Designing an antibody Fv against a bacterial YbaK domain protein

Our target is a bacterial YbaK/aminoacyl-tRNA synthetase-associated domain-containing protein: MKTLVMETESKKPILVLMHGDCEVSTRQLARLMGVKHITPCEVEVAQKHTGYQVGGISPFGTRRQMPVYAESSLFQLSRIYINGGKRGFLVEIDPNNLREVLNVTEVEVALQASP

Our starting binder is an antibody Fv, made of VH and VL: VH: EVQLVESGGGLVQPGGSLRLSCAASGFTFSDKDMNWVRQAPGKGLEWVGEIPKPEDKITTHYAESVKGRFTISRDDSKNSLYLQMNSLKTEDTAVYYCAREEYPVYQPPGYTPDLDPWGQGTTVTVSS VL: DIVMTQTPLSLSVTPGQPASISCKSSQSLVSLKKRNLLNWVLQKPGQSPQRLIYEASNRDSGVPDRFSGSGSGTDFTLKISRVEAEDVGVYYCMQVLDLYTFGQGTKLEIK

Computed backbone of the complex, before any changes:
């Protein structure tokens, strides 16, 4: 699983939880959210909002509290690996604990890299 | 008065190429995402593709039926939208419309897109 | 891809009688703000398509109040309470969640 920091056209930050091998349909996510567009945050902005370094972003304990959107197919897995707060530090969790702790909004926005 | 006028349609053989143009007026063209939609004779509407406004970092999108054969481009200095059609097939025979992405309500809590206006269309016939 | 299915594909109506058109999507079109990302388009004979209804139920400017849209999620309906001669044409539902996809169209004719 990867944690992405994104922002709306009004610079409101969000977290997006996605399979490590998938991309986010930012156009579909924007339409679902009722905003004009969604773009990735600049590296410095992402680090400011989360308090982590890019490549080591945990969805837990971020400096700024942000809405969390999670790809719904993540919850079809029995176990997932998330970043624990620095590069190369992975933690295995039950995805249902992710739902409860982060109060995620589930979305279907995965773009398959290739079949 | 917002206007979209398509041109460049005609008769072309299978495997051939054709370039369509759409001239825009009455609005700030560079601020709008633009679309091509086609309609085969006696058939329904089929979305072809969308090119975002130039300031967005979003790529041009295509329907699966035309991906790899058609290319959408725009020239904002000329208020013009283009559709380059290559490797044409008989099933590409249609009236081709350009359409502007617009928002009936442009304010929070939502920006639901629509297509308004549509041009009058230009006819492409792909036949041996 | 989102598939849009309209029924009926053709409708012949006596003037003054009601008409109803169904549109179903292969997935929910409800946004996180509870807005239905489903629009209706009308193509009158010999004309370009034009906006009719946005977000399932909101009439575009100049659309008579005899037109009404309803539904949510995957099931949507367009109703004309009393069909007039000027209502002839082909009606399309269009999803706007993931780019654009049209239904097959419903041709409305007067008996």
């Amino acid at each position: 699983m990867k944690t992405l920091v994104m922002e709306t056209e009004s610079k409101k930050p969000i977290l997006v939880l996605m399979h490590g091998d998938c991309e986010v349909s930012t156009r579909q996510l924007a339409r679902l959210m009722g905003v004009k567009h969604i773009t990735p945050c600049e590296v410095e902005v992402a680090q400011k909002h989360t308090g982590y370094q890019v490549g080591g972003i945990s969805p837990f304990g971020t400096r700024r509290q942000m809405p969390v959107y999670a790809e719904s197919s993540l919850f079809q897995l029995s176990r997932i690996y998330i970043n624990g707060g620095k590069r190369g530090f992975l933690v295995e969790i039950d995805p249902n604990n992710l739902r409860e702790v982060l109060n995620v909004t589930e979305v279907e926005v995965a773009l398959q890299a290739s079949p | 008065e917002v206007q979209l006028v398509e041109s460049g349609g005609g008769l072309v053989q299978p495997g051939g190429s054709l370039r369509l143009s759409c001239a825009a007026s009455g609005f700030t063209f560079s601020d709008k995402d633009m679309n091509w939609v086609r309609q085969a004779p006696g058939k329904g509407l089929e979305w072809v593709g969308e090119i975002p406004k130039p300031e967005d970092k979003i790529t041009t999108h295509y329907a699966e039926s035309v991906k790899g054969r058609f290319t959408i481009s725009r020239d904002d200095s000329k208020n013009s939208l283009y559709l380059q059609m290559n490797s044409l097939k008989t099933e590409d025979t249609a009236v081709y419309y350009c359409a502007r992405e617009e928002y009936p309500v442009y304010q929070p809590p939502g920006y639901t897109p629509d297509l308004d206006p549509w041009g009058q269309g230009t006819t492409v016939t792909v036949s041996s | 891809d989102i598939v849009m299915t309209q029924t009926p594909l053709s409708l012949s109506v006596t003037p003054g009688q009601p008409a109803s058109i169904s549109c179903k999507s292969s997935q929910s079109l409800v946004s996180l703000k509870k807005r239905n990302l489903l629009n209706w388009v009308l193509q009158k004979p010999g004309q370009s398509p034009q906006r009719l209804i946005y977000e399932a139920s909101n009439r575009d400017s100049g659309v008579p109040d005899r037109f009404s849209g309803s539904g949510s999620g995957t099931d949507f309906t367009l109703k004309i309470s009393r069909v007039e001669a000027e209502d002839v044409g082909v009606y399309y539902c269009m999803q706007v969640l993931d780019l654009y996809t049209f239904g097959q169209g419903t041709k409305l004719e007067i008996k």

The site centres on a helical stretch of the target carrying R27, Q28, R31, L32 and M33, which runs into a loop at G34, V35 and K36. So we have positive charge right beside a hydrophobic patch. At the start, VH D33, E50 and E101 meet the arginines, VH CDR3 lies against the loop, and VL CDR1 and CDR3 gather around target L32.

Residues are numbered sequentially along each chain, not by an antibody scheme. Each variant is built on the best design so far, which we call the template. Every structure and binding outcome here comes from computation, and none has been measured.

1. We begin with VH Y111N, in CDR3, where the tyrosine rests against target V35 and K36. This variant is predicted to behave as a compromised binder. No reliable pose emerges, so we can only infer the reason: a small, polar asparagine probably cannot cover the valine and the lysine's hydrocarbon stem as a ring does.

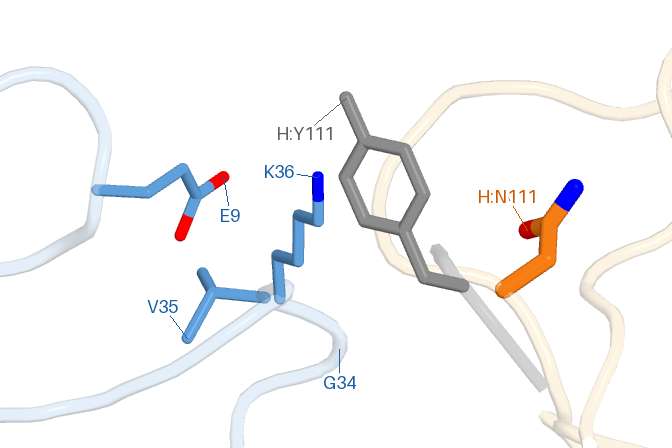
VH Y111N, laid onto the template's pose near target E9, G34, V35 and K36, with the old side chain gray, the new one orange and target residues blue. Here and below, any dashes link polar atoms that lie close in one sampled model; only those that persist from model to model count as bonds in the text.

2. Two positions along, VH P113D replaces a proline that leans on target R31. Following this substitution, the binder is expected to hold the target less tightly, and its pose is uncertain. An acid beside an arginine sounds attractive, but proline offers a nonpolar surface and restrains the loop, and aspartate may sacrifice both.

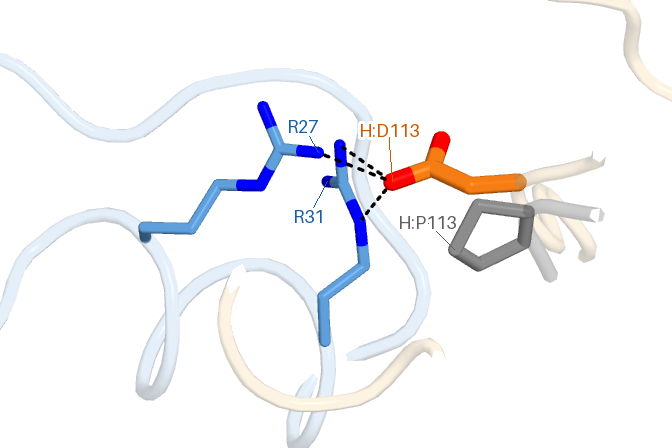
VH P113D, shown with target R27 and R31.

3. Now to CDR2 and VH I58F, where the isoleucine only grazes target R27. The computed verdict is reduced binding. We cannot place the phenylalanine with confidence, and so faint an original contact explains little. Perhaps the rigid ring needs more room than it has.

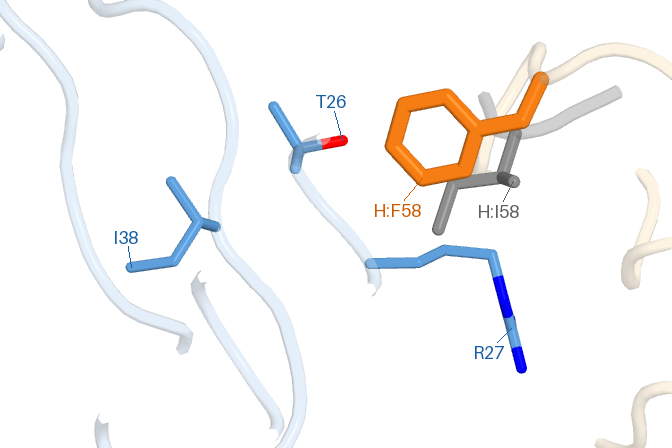
VH I58F, shown with target T26, R27 and I38.

4. Next we pair VH P113D with VL V96L. The proline sits against target R31, and the valine, in VL CDR3, hydrogen-bonds to that arginine through its backbone. Where both substitutions are made, predicted affinity falls steeply, with no dependable pose. That is a larger loss than with VH P113D alone, suggesting that the leucine adds a cost in this particular combination.

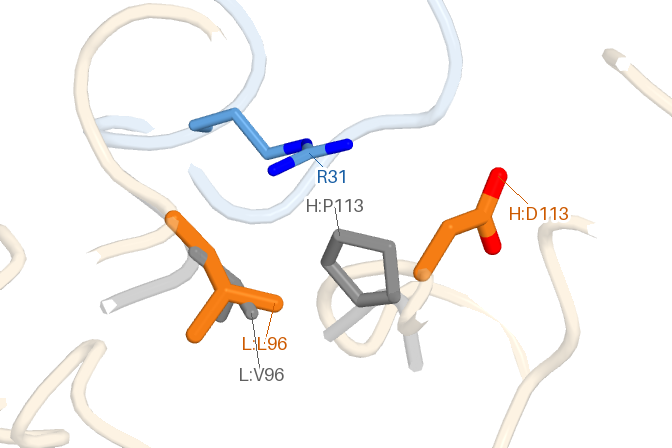
VH P113D and VL V96L, shown with target R31.

5. VL L37I, in CDR1, rearranges a side chain that lies against target R31. Due to this substitution, the modelled interaction is undermined, and the new contacts are unresolved. The two residues are equally large and similarly hydrophobic, but isoleucine branches nearer the backbone, so shape seems to matter here.

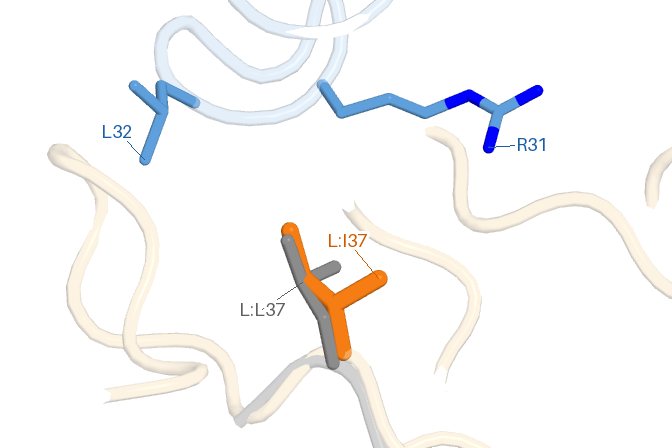
VL L37I, shown with target R31 and L32.

6. Staying in that loop, take VL S31M with VL L32Q. The serine touches target L32. The leucine shares a backbone hydrogen bond with target L32 and nestles among target L32, M33, Y69 and T105. The bottom line on this pair is much poorer predicted binding, without a trustworthy pose. Methionine may crowd the helix, or glutamine may be too polar for the patch; we cannot separate the two.

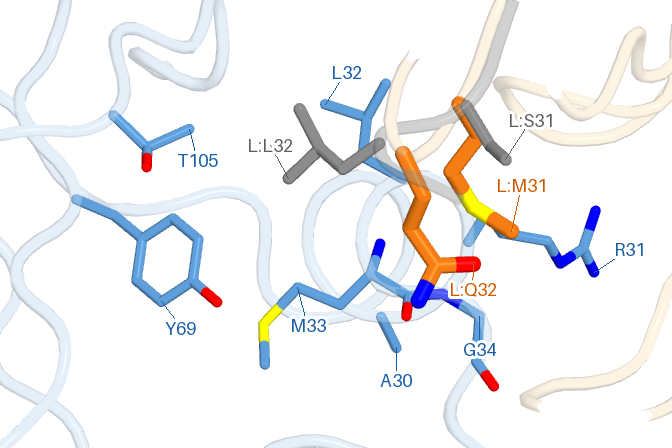
VL S31M and L32Q, laid onto the template's pose near target residues including R31, L32, M33, Y69 and T105.

7. VL L37E puts an acid in place of the leucine lying against target R31. In the prediction, this variant behaves as a severely compromised binder, with no clear pose. Taken with the isoleucine result, this suggests that the position needs leucine's nonpolar fit. A partly buried carboxylate gives up its water, and a nearby arginine need not repay that cost.

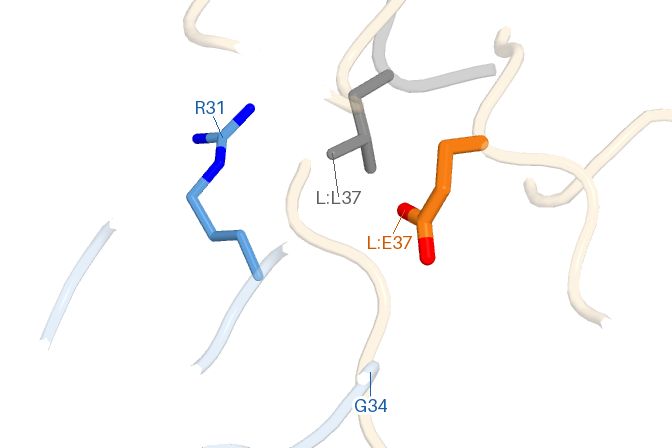
VL L37E, shown with target R31 and G34.

8. What about VL S31R, at the serine touching target L32? Following this substitution, the binder is expected to bind far less tightly. We have no firm structure to inspect, but a long, positive side chain plausibly fits badly against a helix that already carries arginines.

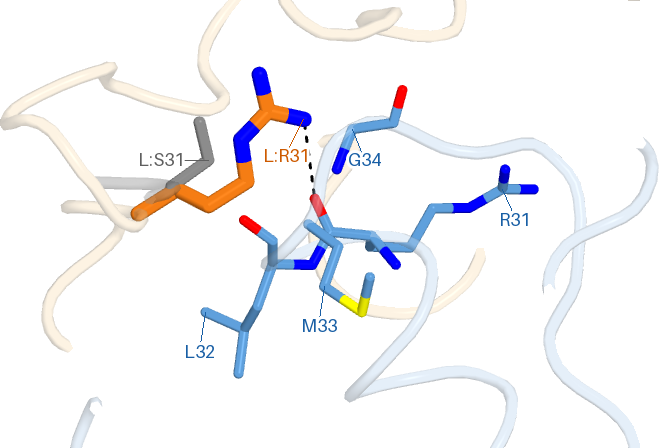
VL S31R, shown with target R31, L32, M33 and G34.

9. Now we combine VH E101A with VL L32K. The glutamate, in VH CDR3, forms salt bridges with target R27 and R31, while the leucine occupies the patch around target M33 and Y69. The computed verdict is greatly reduced binding, and the pose is unsettled. Removing salt bridges could hurt, as could putting a charge into a hydrophobic patch, but this variant cannot apportion the blame.

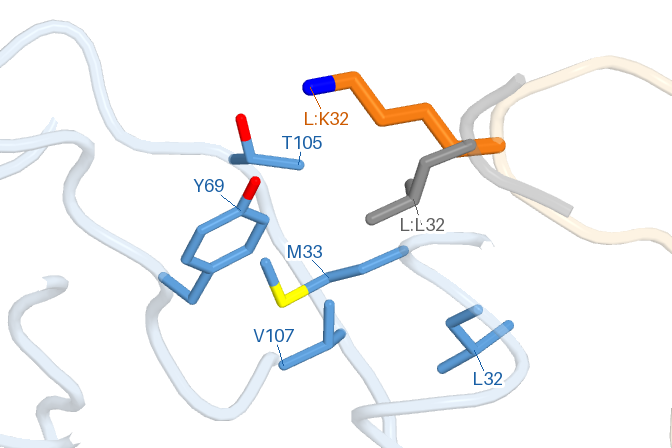
VL L32K, shown with target L32, M33, Y69, T105 and V107.

10. VL L97T changes a CDR3 leucine that rests on target Q28 and L32. Where this substitution is made, predicted affinity drops sharply. The new contacts cannot be read reliably, though threonine, shorter and more polar, probably fails to cover that face of the helix.

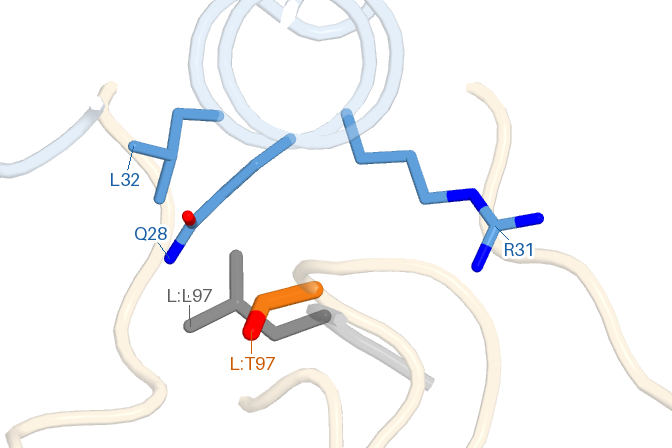
VL L97T, shown with target Q28, R31 and L32.

11. VL L97F offers target Q28 and L32 an aromatic ring in place of the same leucine. Due to this substitution, the modelled interaction is weakened, though less than with threonine. Again there is no secure pose. My reading is that staying hydrophobic helps, but leucine's size and shape fit better.

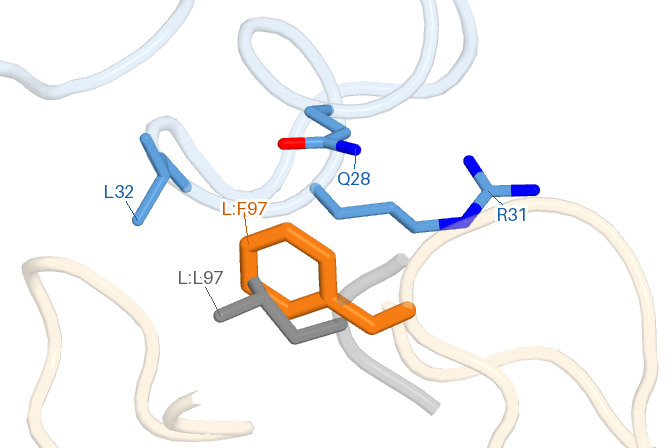
VL L97F, shown with target Q28, R31 and L32.

12. With the starting design still our template, VH E101W replaces the glutamate that bridges to target R27 and R31. The bottom line is that predicted binding is about the same, so we keep the template. The tryptophan finds no lasting contact, but the loop's contacts shift: VH Y103 meets target R31 and VH V105 meets target V35 and K36, while VH P113 and Y111 let go of those residues. The new packing may offset what is lost.

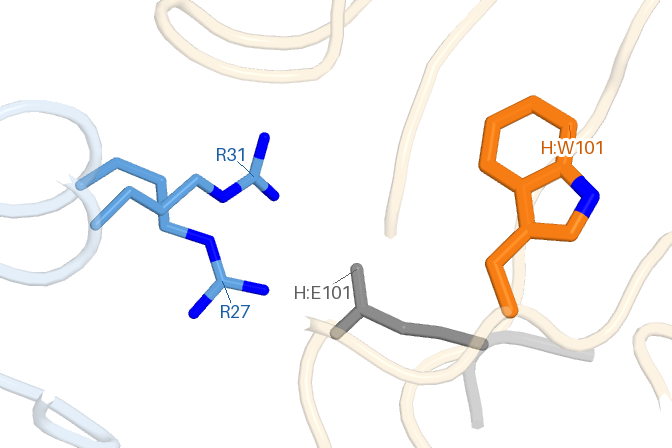
VH E101W, shown with target R27 and R31.

13. Here we pair VL S31N with VL V96L, changing the serine beside target L32 and the valine whose backbone bonds to target R31. This variant is predicted to behave as an improved binder, and it becomes the template. The asparagine still touches target L32 and adds a hydrogen bond to the backbone of target R31, while the leucine keeps the valine's backbone bond. VL Y100 gains a hydrogen bond to target R31 as VL L99 loses one. A compact amide may suit a spot where longer side chains do not, but neither substitution is tested alone, so the credit goes to the pair.

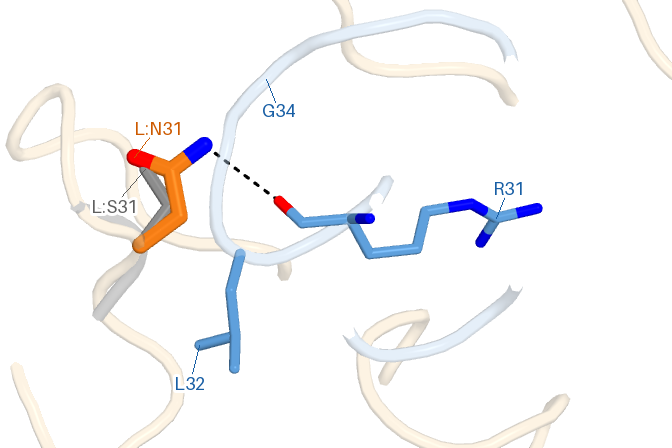
VL S31N, shown with target R31, L32 and G34.

14. On this template, VH P104H changes a CDR3 proline that has no consistent contact with the target. Following this substitution, the binder is expected to bind much more tightly, and we carry it forward. The histidine makes no stable contact either. Elsewhere, VL Y100 gains a hydrogen bond to target R27 and settles against target R31, while VH Y111 leaves target V35 and VL N31 loses its bond to the target backbone. Direct contacts do not explain this gain; replacing the proline may let the loop, and with it the Fv, sit differently.

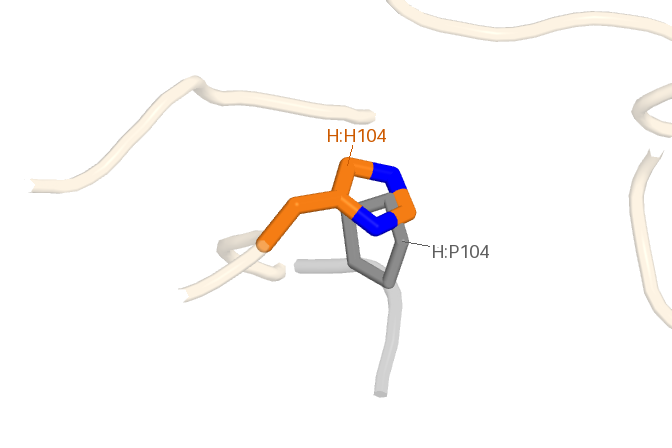
VH P104H, with no target residue close enough to be drawn.

The best design overall carries VH P104H, VL S31N and VL V96L, and is predicted to bind far better than the start: VH: EVQLVESGGGLVQPGGSLRLSCAASGFTFSDKDMNWVRQAPGKGLEWVGEIPKPEDKITTHYAESVKGRFTISRDDSKNSLYLQMNSLKTEDTAVYYCAREEYHVYQPPGYTPDLDPWGQGTTVTVSS VL: DIVMTQTPLSLSVTPGQPASISCKSSQSLVNLKKRNLLNWVLQKPGQSPQRLIYEASNRDSGVPDRFSGSGSGTDFTLKISRVEAEDVGVYYCMQLLDLYTFGQGTKLEIK

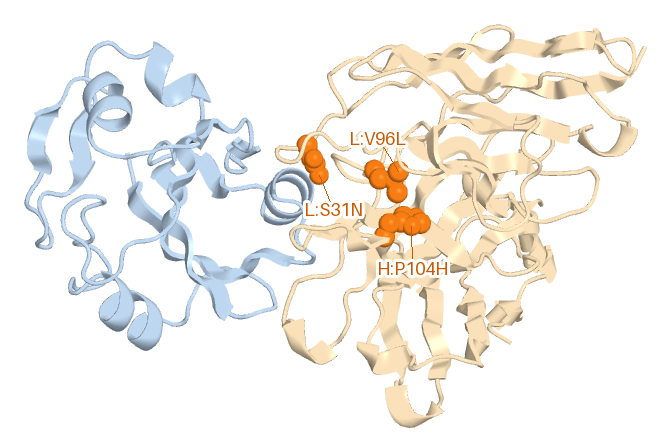
The whole final complex, with the target pale blue, the binder pale orange and the side chains that differ from the start as orange spheres.

So what does this target want? The final interface is modelled with confidence, and it surrounds target R27 and R31 with both charge and packing. VH E50 forms salt bridges with both, VL Y100 hydrogen-bonds to and lies against both, and the backbones of VL L96 and L99 add hydrogen bonds. VH E101 also pairs with target R31, although tryptophan is tolerated there in the starting design. Further along, VH D33, D56 and I58 meet target H37.

The predictions favor leucine at VL 37 and 97 along the helix, proline at VH 113 against target R31, and tyrosine at VH 111 beside target K36. They also favor histidine over proline at VH 104, apparently indirectly. From paired substitutions only, they support leucine at VL 32 in the hydrophobic patch, and asparagine at VL 31 together with leucine at VL 96.

They disfavor long side chains at VL 31, phenylalanine at VH 58, and reshaping the leucines on the helix. And although this site is positively charged, they favor keeping the nonpolar residues against target R31 over trading them for acids.